Designing a minibinder against a YbjN domain-containing protein

The site on this YbjN domain-containing protein from Enterobacterales asks a binder to handle several kinds of chemistry at once. An exposed strand edge offers backbone hydrogen bonds, a nonpolar patch runs from that strand onto a helix, and a cluster of aspartates lies near a loop bearing a proline and an arginine. The starting binder, 69 residues long, meets this surface with three strands and their adjoining loops.

The target sequence is: MAINSFNYENITKEEIKKILESAFMVFGVDDDGDIYLKDSPRVYIQLSESKKRLTFFCLFNATEIEMQEKTSLVNEINIKNYFPKVMVMSSGNIRFDYDLEITTEITTLYFVTNLRNFSKKVVSIVANPEYSTLFA

The starting binder sequence is: GARKKIQERLDKVKKKYPGYEIKVKTVKAHDKDGGDSYILVFYLAKDPDKPDDPKNYEVADVLFVYPDD

Predicted complex (target, then binder):
């Protein structure tokens, strides 16, 4: 049975999986033990080593354009969207990030709502025809 | 499989938006372990004479495709 609220002192990967199950979200676990969503963008859910932060992130391939052009487009995305954080990795891939601080207690509803909003926002940015020259 | 899933969604979009040209863009998500998944974006194309204008396109639907679909 999933808990109604948590902080860094009592959250575990196993409890995150229970929360996702109770929210009827489909997920998998990769070879590193990292949790990721299915039936959505591939959103990874990572618990920091100190457990004080939960990070949602997605990775996408970029088109073969210059790094400076990629960073300019990403900057435009970040100007127009107050979340999530978007960045060009040194590999040239595009990363979307959202962090939740859990040093204080949060509800499972807050966690699930933010996860769904992150997923929806990633899709809206990736699908936006104005940014289609960035995503491969 | 994935081809059937894609065709079923395309048929649904065509039925919902009769008379529109439908264009599909595939966006490749990068798995941190190197596996692939895709986002397919189904666009309504407003003017066939303006294929390069982003304002020509409106999102009709989005489909997520995974390697094991």
């Amino acid at each position: 049975m999933a808990i109604n609220s948590f902080n860094y002192e009592n959250i575990t990967k196993e409890e995150i999986k229970k929360i996702l199950e109770s929210a009827f979200m489909v997920f998998g676990v990769d070879d590193d033990g990292d949790i990721y969503l299915k039936d959505s963008p591939r959103v990874y859910i990572q618990l920091s080593e100190s457990k004080k932060r939960l990070t949602f992130f997605c990775l996408f391939n970029a088109t073969e354009i210059e790094m400076q052009e990629k960073t300019s487009l990403v900057n435009e995305i970040n100007i127009k969207n107050y979340f999530p954080k978007v960045m060009v990795m040194s590999s040239g891939n595009i990363r979307f990030d959202y962090d939740l601080e859990i040093t204080t207690e949060i509800t499972t509803l807050y966690f699930v709502t933010n996860l769904r909003n992150f997923s929806k926002k990633v899709v809206s940015i990736v699908a936006n025809p104005e940014y289609s020259t960035l995503f491969a | 499989g994935a081809r059937k899933k894609i065709q079923e969604r395309l048929d649904k979009v065509k039925k919902k938006y009769p008379g529109y040209e439908i264009k599909v863009k595939t966006v490749k998500a990068h798995d941190k372990d190197g596996g692939d998944s895709y986002i397919l974006v189904f666009y309504l194309a407003k003017d066939p004479d303006k294929p390069d204008d982003p304002k020509n396109y409106e999102v009709a639907d989005v489909l997520f495709v995974y390697p094991d679909d």

All structures and binding effects described here are computed predictions, and none has been measured experimentally.

In the starting model, the binder's first strand pairs with the target backbone at Leu59 and Asn61. Its second and third strands lie across the target's Pro41, Phe60, Val123, Ala127 and Pro129. Each mutant carries one replacement in the binder and is compared with the baseline, meaning the best design up to that point.

Mutant 1. Ser37→Tyr replaces a second-strand serine that only grazes the target's Arg42. The replacement is predicted to improve binding and enters the baseline. The tyrosine lies against target Pro41 and Arg42 and hydrogen-bonds to the Arg42 backbone, while binder Lys32 gains a backbone hydrogen bond to target Tyr44. The longer side chain probably bridges a gap that serine leaves open.

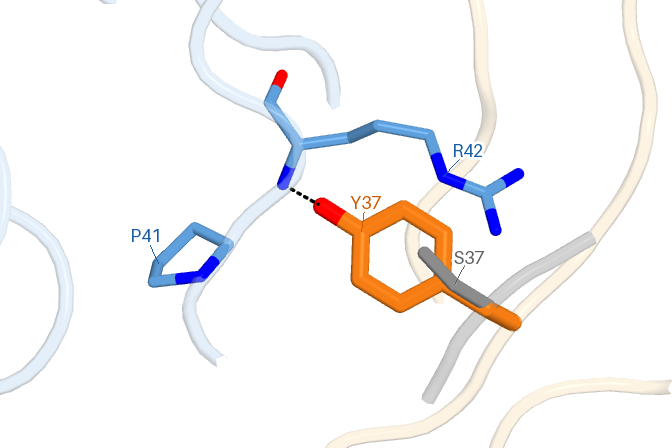
Ser37→Tyr beside target Pro41 and Arg42, with the old side chain in gray, the new one in orange and target residues in blue. Throughout, dashed lines are the polar contacts of just the one model drawn; some don't hold up in repeat predictions, and the text doesn't count them.

Mutant 2. Phe64→Asn removes a third-strand ring that rests on the target's Asp39, Ser40, Pro41 and Val123. This mutant is predicted to bind far worse, so phenylalanine stays. Asparagine hydrogen-bonds to the target backbone at Lys38 and Ser40, but the packing is gone, and binder Lys25 loses its bonds to target Ser132 and Phe135. The new hydrogen bonds, which must compete with water, seem a poor exchange for nonpolar contact.

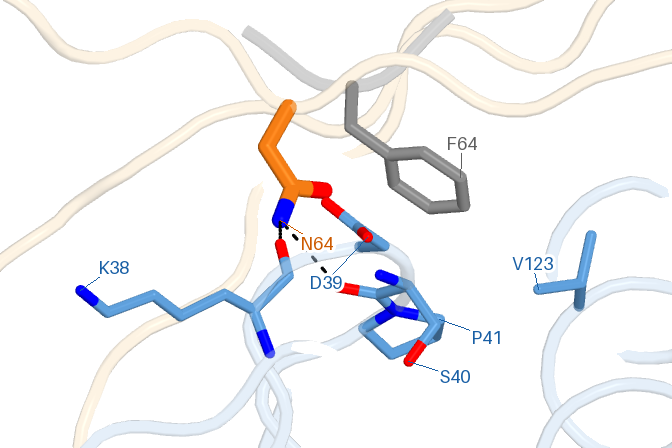
Phe64→Asn with target Lys38, Asp39, Ser40, Pro41 and Val123.

Mutant 3. Val41→Phe enlarges a second-strand residue that sits against Ala127 in the target helix. The result is inferior by the score and is set aside. The ring reaches target Val126 as well as Ala127, but binder Lys25 loses its hydrogen bond to target Phe135, and binder Tyr43 comes off target Pro129. The extra bulk may hold these neighbours away from the surface.

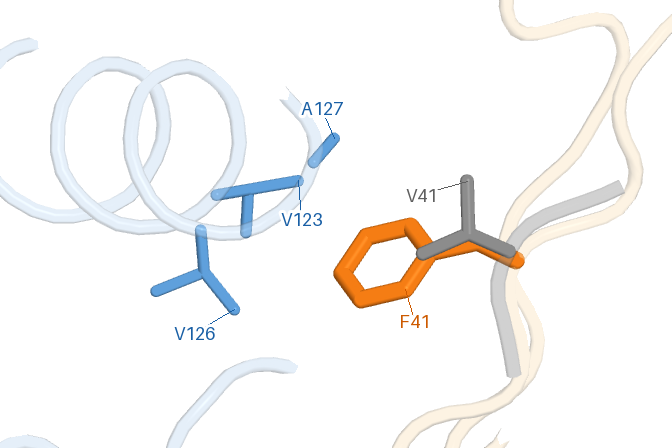
Val41→Phe with target Val123, Val126 and Ala127.

Mutant 4. Ala29→Lys puts a long, charged side chain in the first strand, where a methyl group touches the target's Phe60. The predicted loss is large, and alanine is kept. No reliable arrangement of the complex emerges, so there are no new contacts to inspect. Plausibly, lysine finds neither room nor a partner for its charge so near the paired backbones.

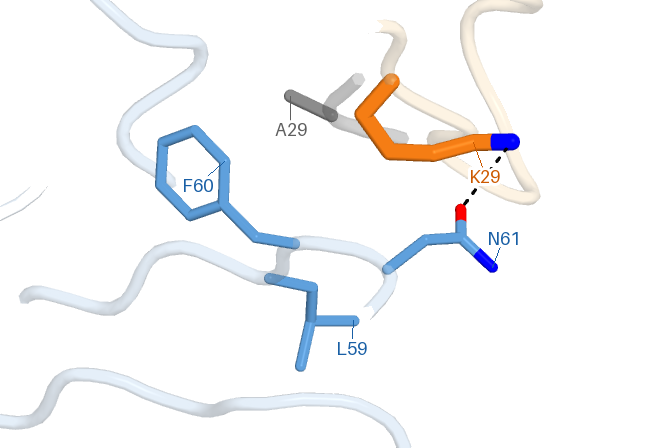
Ala29→Lys with target Leu59, Phe60 and Asn61.

Mutant 5. Val62→Ala trims a third-strand residue in contact with the target's Val123. This is predicted to impair binding severely, and the baseline stands. The binder can no longer be placed with confidence, which leaves the cause uncertain. Valine may matter both for covering the target helix and for stabilizing the binder's own sheet, since it favors strands more than alanine does.

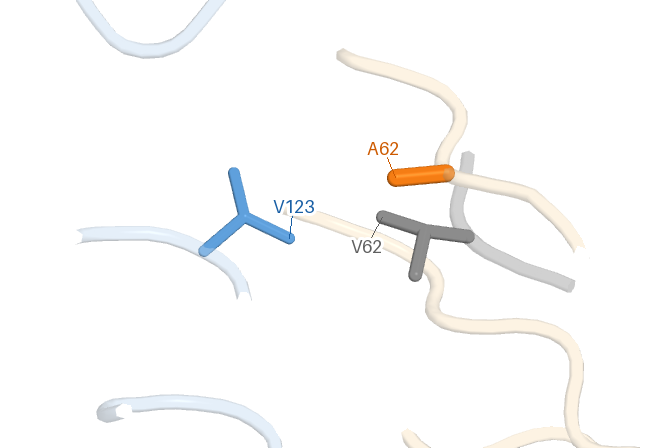
Val62→Ala beside target Val123.

Mutant 6. Ala29→Leu offers the target's Phe60 a larger nonpolar partner in place of the first-strand methyl group. The mutant is far inferior by the score and is dropped. Leucine touches target Pro41 as well as Phe60, but binder Tyr37 loses its contact with Pro41, and binder Asp31 and Lys32 lose contacts with target Tyr44. Taken with the lysine result, this suggests a limit on size at position 29, whatever the polarity.

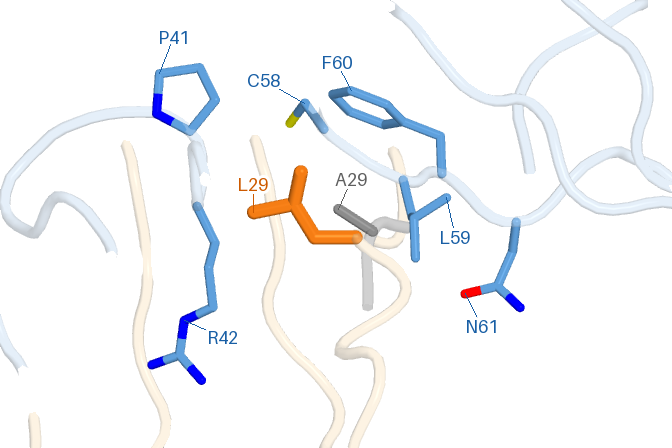
Ala29→Leu among target Pro41, Arg42 and Cys58 through Asn61.

Mutant 7. Tyr57→Asn exchanges a third-strand ring lying on the target's Pro129 for a short amide. A large predicted loss follows, so tyrosine remains. The modelled complex is too uncertain for its contacts to be read. Aromatic faces generally pack well against proline rings, and asparagine presumably cannot supply that surface.

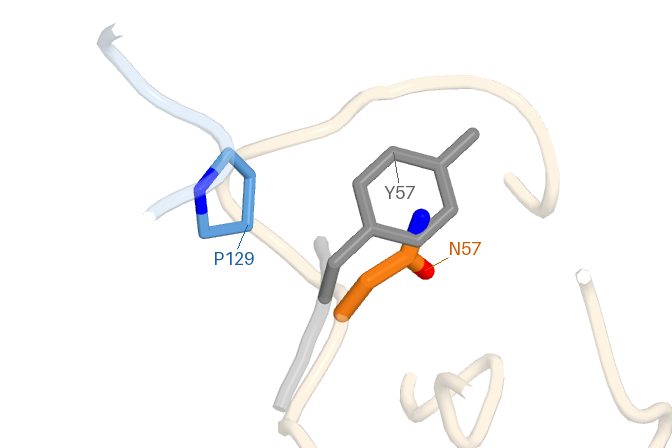
Tyr57→Asn beside target Pro129.

Mutant 8. Tyr43→Asn alters a second-strand tyrosine that also touches target Pro129 and hydrogen-bonds to the backbone of target Ala127. The mutant is predicted to bind much worse and is not kept. Asparagine makes no lasting contact with the target, and the binder's Pro54 and Tyr57 lose their respective contacts with target Glu130 and Pro129. Tyr43 appears to support this whole corner of the interface.

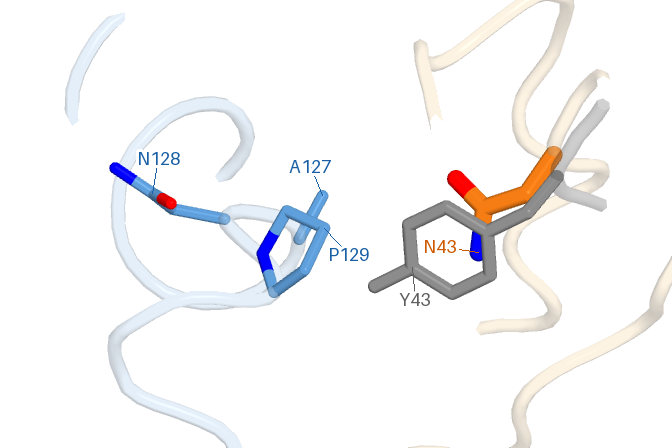
Tyr43→Asn with target Ala127, Asn128 and Pro129.

Mutant 9. Phe64→Leu substitutes an aliphatic side chain for the ring that covers target Asp39, Ser40, Pro41 and Val123. Predicted binding is essentially unchanged, and the baseline keeps phenylalanine. Leucine contacts only target Ser40, yet avoids the penalty seen with asparagine. Nonpolar character therefore seems to count for more here than the full reach of the ring.

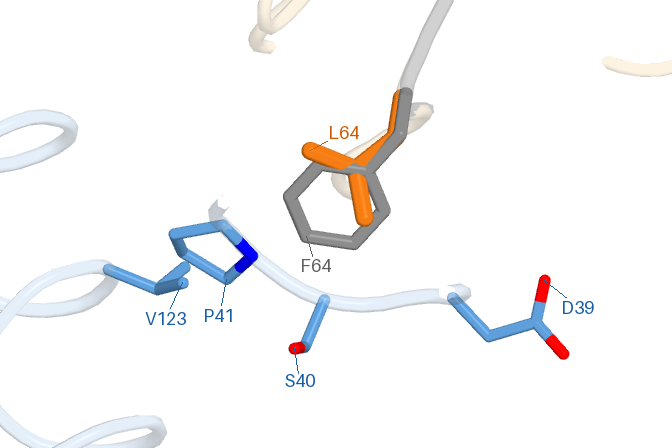
Phe64→Leu with target Asp39, Ser40, Pro41 and Val123.

Mutant 10. His30→Lys changes a first-strand residue whose backbone pairs with target Leu59. The histidine also lies against target Leu59, Phe60 and Asn93 and hydrogen-bonds to Asn61. The two designs are about level by the score, so the baseline is unaltered. Lysine preserves the backbone pairing and stretches along target Leu59, Asn61 and Asn93, without the hydrogen bond to Asn61. Its methylene groups probably stand in for the ring, and that bond looks dispensable.

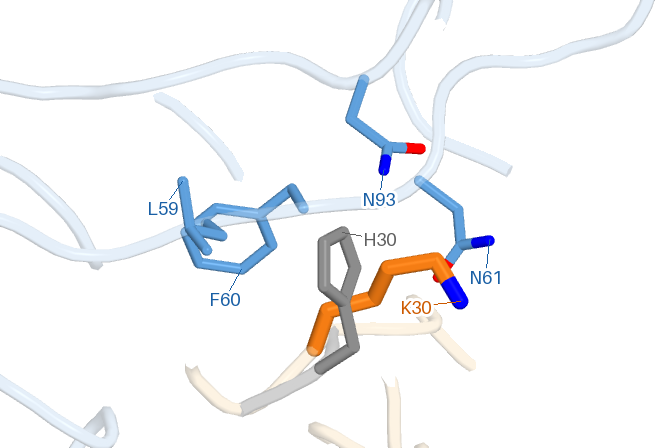
His30→Lys with target Leu59, Phe60, Asn61 and Asn93.

Mutant 11. Asp31→Tyr, at the end of the first strand, replaces a residue that forms a salt bridge with target Arg42 and touches target Tyr44. It brings a predicted gain and joins Tyr37 in the baseline. The tyrosine rests against Arg42, while binder Lys28 picks up contact with target Ala136 and binder His30 loses its hydrogen bond to target Asn61. An exposed salt bridge is often worth little in water, and covering the arginine with a ring may be worth more.

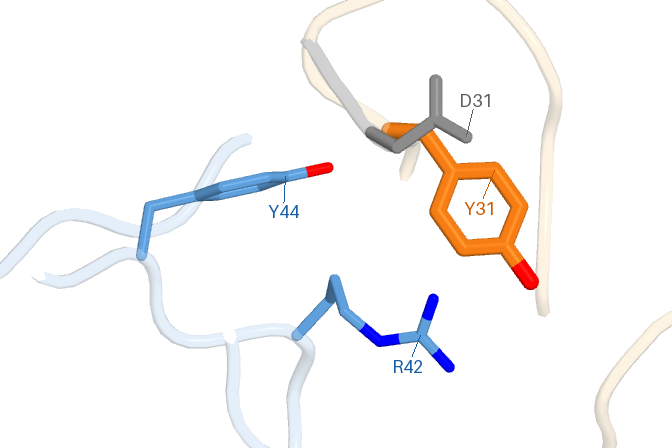
Asp31→Tyr with target Arg42 and Tyr44.

Mutant 12. Tyr66→Gln affects a loop residue that hydrogen-bonds to the target backbone at Asp39 and Ser40 and leans on target Arg42. The replacement is predicted to be roughly neutral and is not adopted. Glutamine merely brushes Asp39 and Arg42. Since the tyrosine's contacts can go at so little cost, they probably contribute little overall.

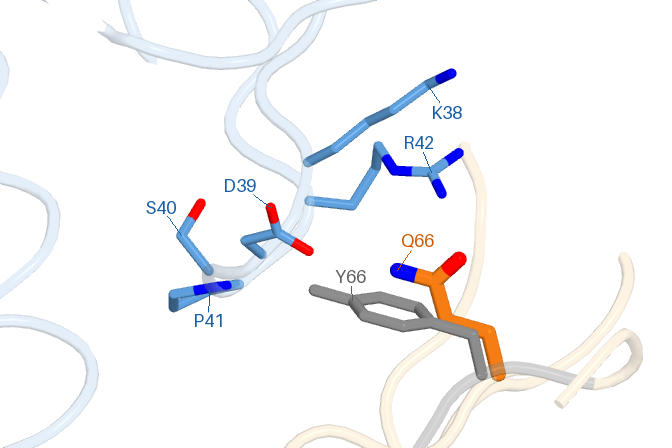
Tyr66→Gln beside the target loop from Lys38 to Arg42.

Mutant 13. His30→Phe sets a nonpolar ring where histidine now touches target Leu59, Phe60, Asn61 and Asn93 and hydrogen-bonds to Asn93. The mutant is superior by the score and becomes the baseline. Phenylalanine keeps the backbone pairing and the same packing partners, giving up the bond to Asn93, and binder Tyr31 gains a hydrogen bond to target Arg42. A likely explanation is that phenylalanine sheds water more cheaply than histidine and better matches the target's Leu59.

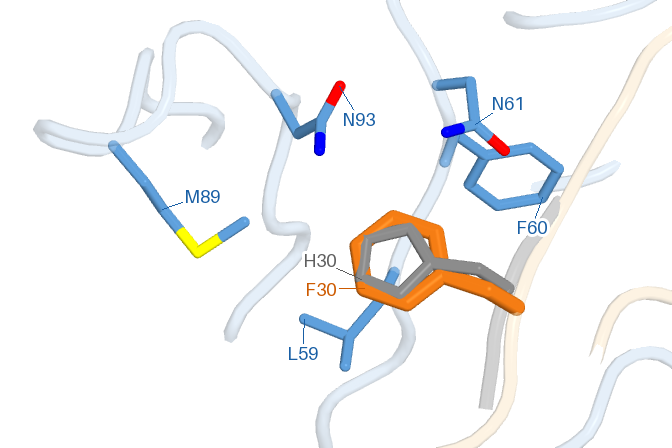
His30→Phe with target Leu59, Phe60, Asn61, Met89 and Asn93.

Mutant 14. Phe30→Trp widens the ring lying over target Leu59, Phe60, Asn61 and Asn93. It is predicted to impair binding greatly, and phenylalanine is retained. Tryptophan keeps all those partners, reaches target Met89, and adds hydrogen bonds to Asn61 and the Phe60 backbone, although binder Tyr66 slips off target Arg42. These contacts do not explain so large a loss. Strain in fitting the indole is one possibility.

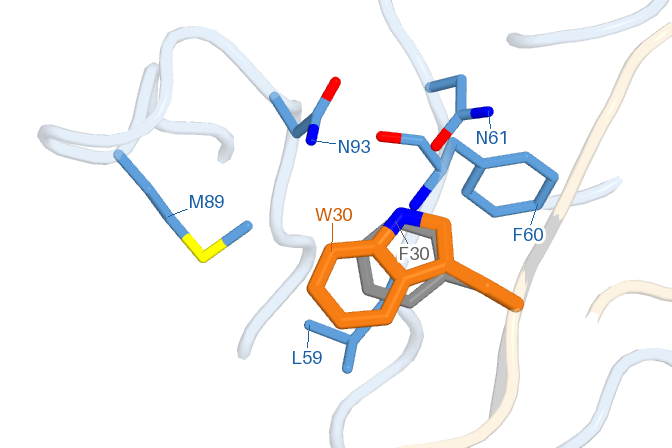
Phe30→Trp with target Leu59, Phe60, Asn61, Met89 and Asn93.

Mutant 15. Ile39→Arg introduces a charge on the second strand, where isoleucine meets the target's Phe60. The mutant is predicted to bind far worse, leaving the baseline as it is. The prediction yields no trustworthy binding geometry. Burying a guanidinium group in this nonpolar patch would be expected to cost a great deal, on top of losing the isoleucine's fit.

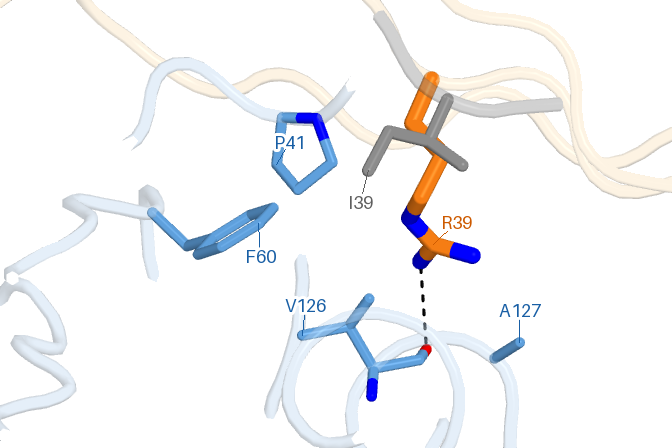
Ile39→Arg with target Pro41, Phe60, Val126 and Ala127.

Mutant 16. Tyr43→Leu puts an aliphatic residue in place of the ring that touches target Pro129 and bonds to the backbone of target Ala127. The outcome is a large predicted loss, and tyrosine stays. Leucine finds no stable partner on the target. Binder Lys25 loses its hydrogen bonds to target Ser132 and Phe135, and binder Tyr38 takes over from Tyr37 on target Pro41, suggesting that the binder shifts. As neither leucine nor asparagine substitutes, tyrosine's reach, ring or hydroxyl seems necessary, though these mutants cannot separate the three.

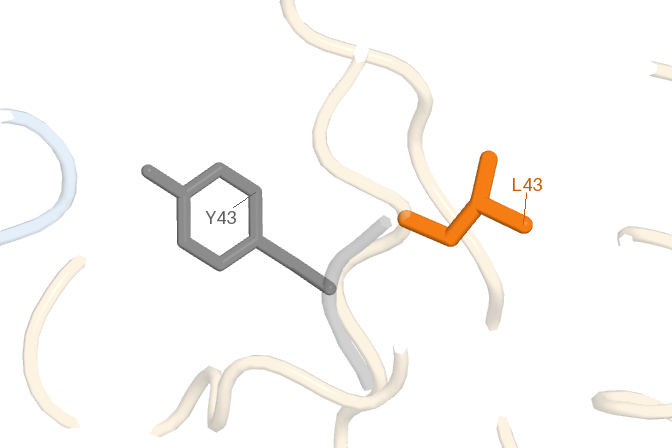
Tyr43→Leu, with the old binder superimposed on the new pose.

Mutant 17. Phe30→Gly deletes the side chain that covers target Leu59, Phe60, Asn61 and Asn93. The mutant is inferior by the score and is discarded. Only the backbone hydrogen bond to Leu59 survives at this position. Binder Tyr31 also loses its bond to target Arg42, and binder Asp33 comes close to the like charges of target Asp30 and Asp32. Lost packing and a more flexible strand probably both contribute.

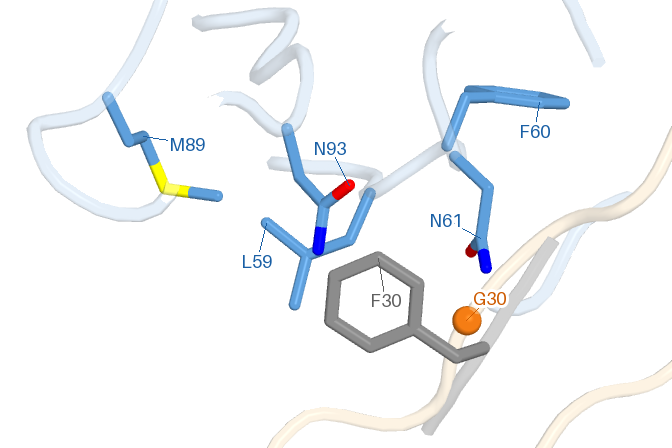
Phe30→Gly with target Leu59, Phe60, Asn61, Met89 and Asn93.

Mutant 18. Lys32→Ser shortens a loop residue that forms salt bridges with target Asp30, Asp32 and Asp34 and lies along target Tyr44 and Phe57. The mutant is predicted to bind worse, so lysine is kept. Serine retains the packing and backbone hydrogen bond with Tyr44 and adds another hydrogen bond to it, but reaches neither the aspartates nor Phe57. A neutral hydroxyl apparently cannot replace a long, positive side chain at this acidic cluster.

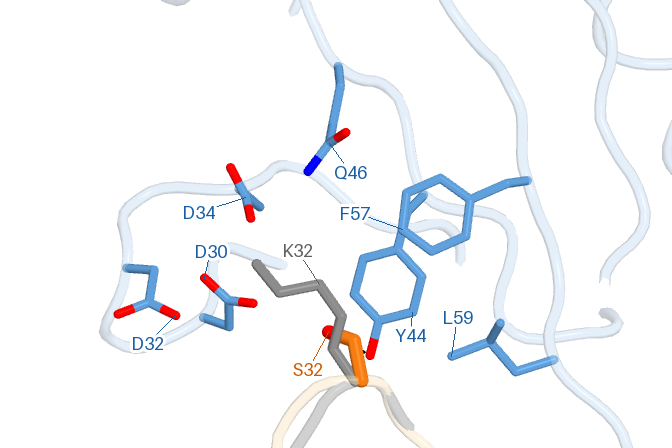
Lys32→Ser with target residues including Asp30, Asp32, Asp34, Tyr44 and Phe57.

The best design overall is mutant 13, which combines Ser37→Tyr, Asp31→Tyr and His30→Phe. It is predicted to bind far better than the starting binder, and its interface is modelled with confidence.

Its sequence is: GARKKIQERLDKVKKKYPGYEIKVKTVKAFYKDGGDYYILVFYLAKDPDKPDDPKNYEVADVLFVYPDD

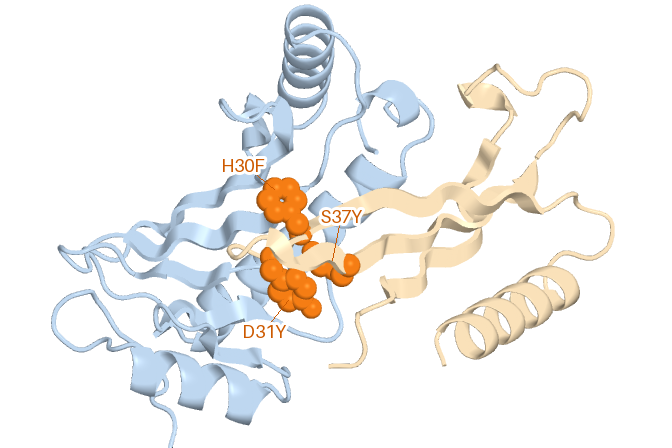
The whole final complex, with the target in pale blue, the binder in pale orange and the side chains that differ from the start as orange spheres.

The predictions favor a binder that pairs a strand with the target's Leu59 and Asn61 and surrounds that pairing with closely fitted nonpolar side chains. Over target Phe60 and the helix, they favor the binder's small Ala29 and its branched Ile39, Val41 and Val62. Binder position 64 accepts phenylalanine or leucine, while position 66 tolerates glutamine in place of tyrosine. At binder position 30, phenylalanine does best, ahead of histidine and lysine.

Around this core, the predictions favor binder tyrosines at 31 and 37 against the target loop carrying Pro41 and Arg42, tyrosines at 43 and 57 against target Pro129, and a lysine at 32 facing the target's aspartates. The changes to avoid in the binder are extra bulk at 29 or 41, a long cationic side chain at 29 or 39, tryptophan or glycine at 30, a short polar residue at 64, and smaller side chains at 32, 43, 57 or 62. In these models, a larger side chain tends to help where it covers free target surface and leaves its neighbours' packing in place.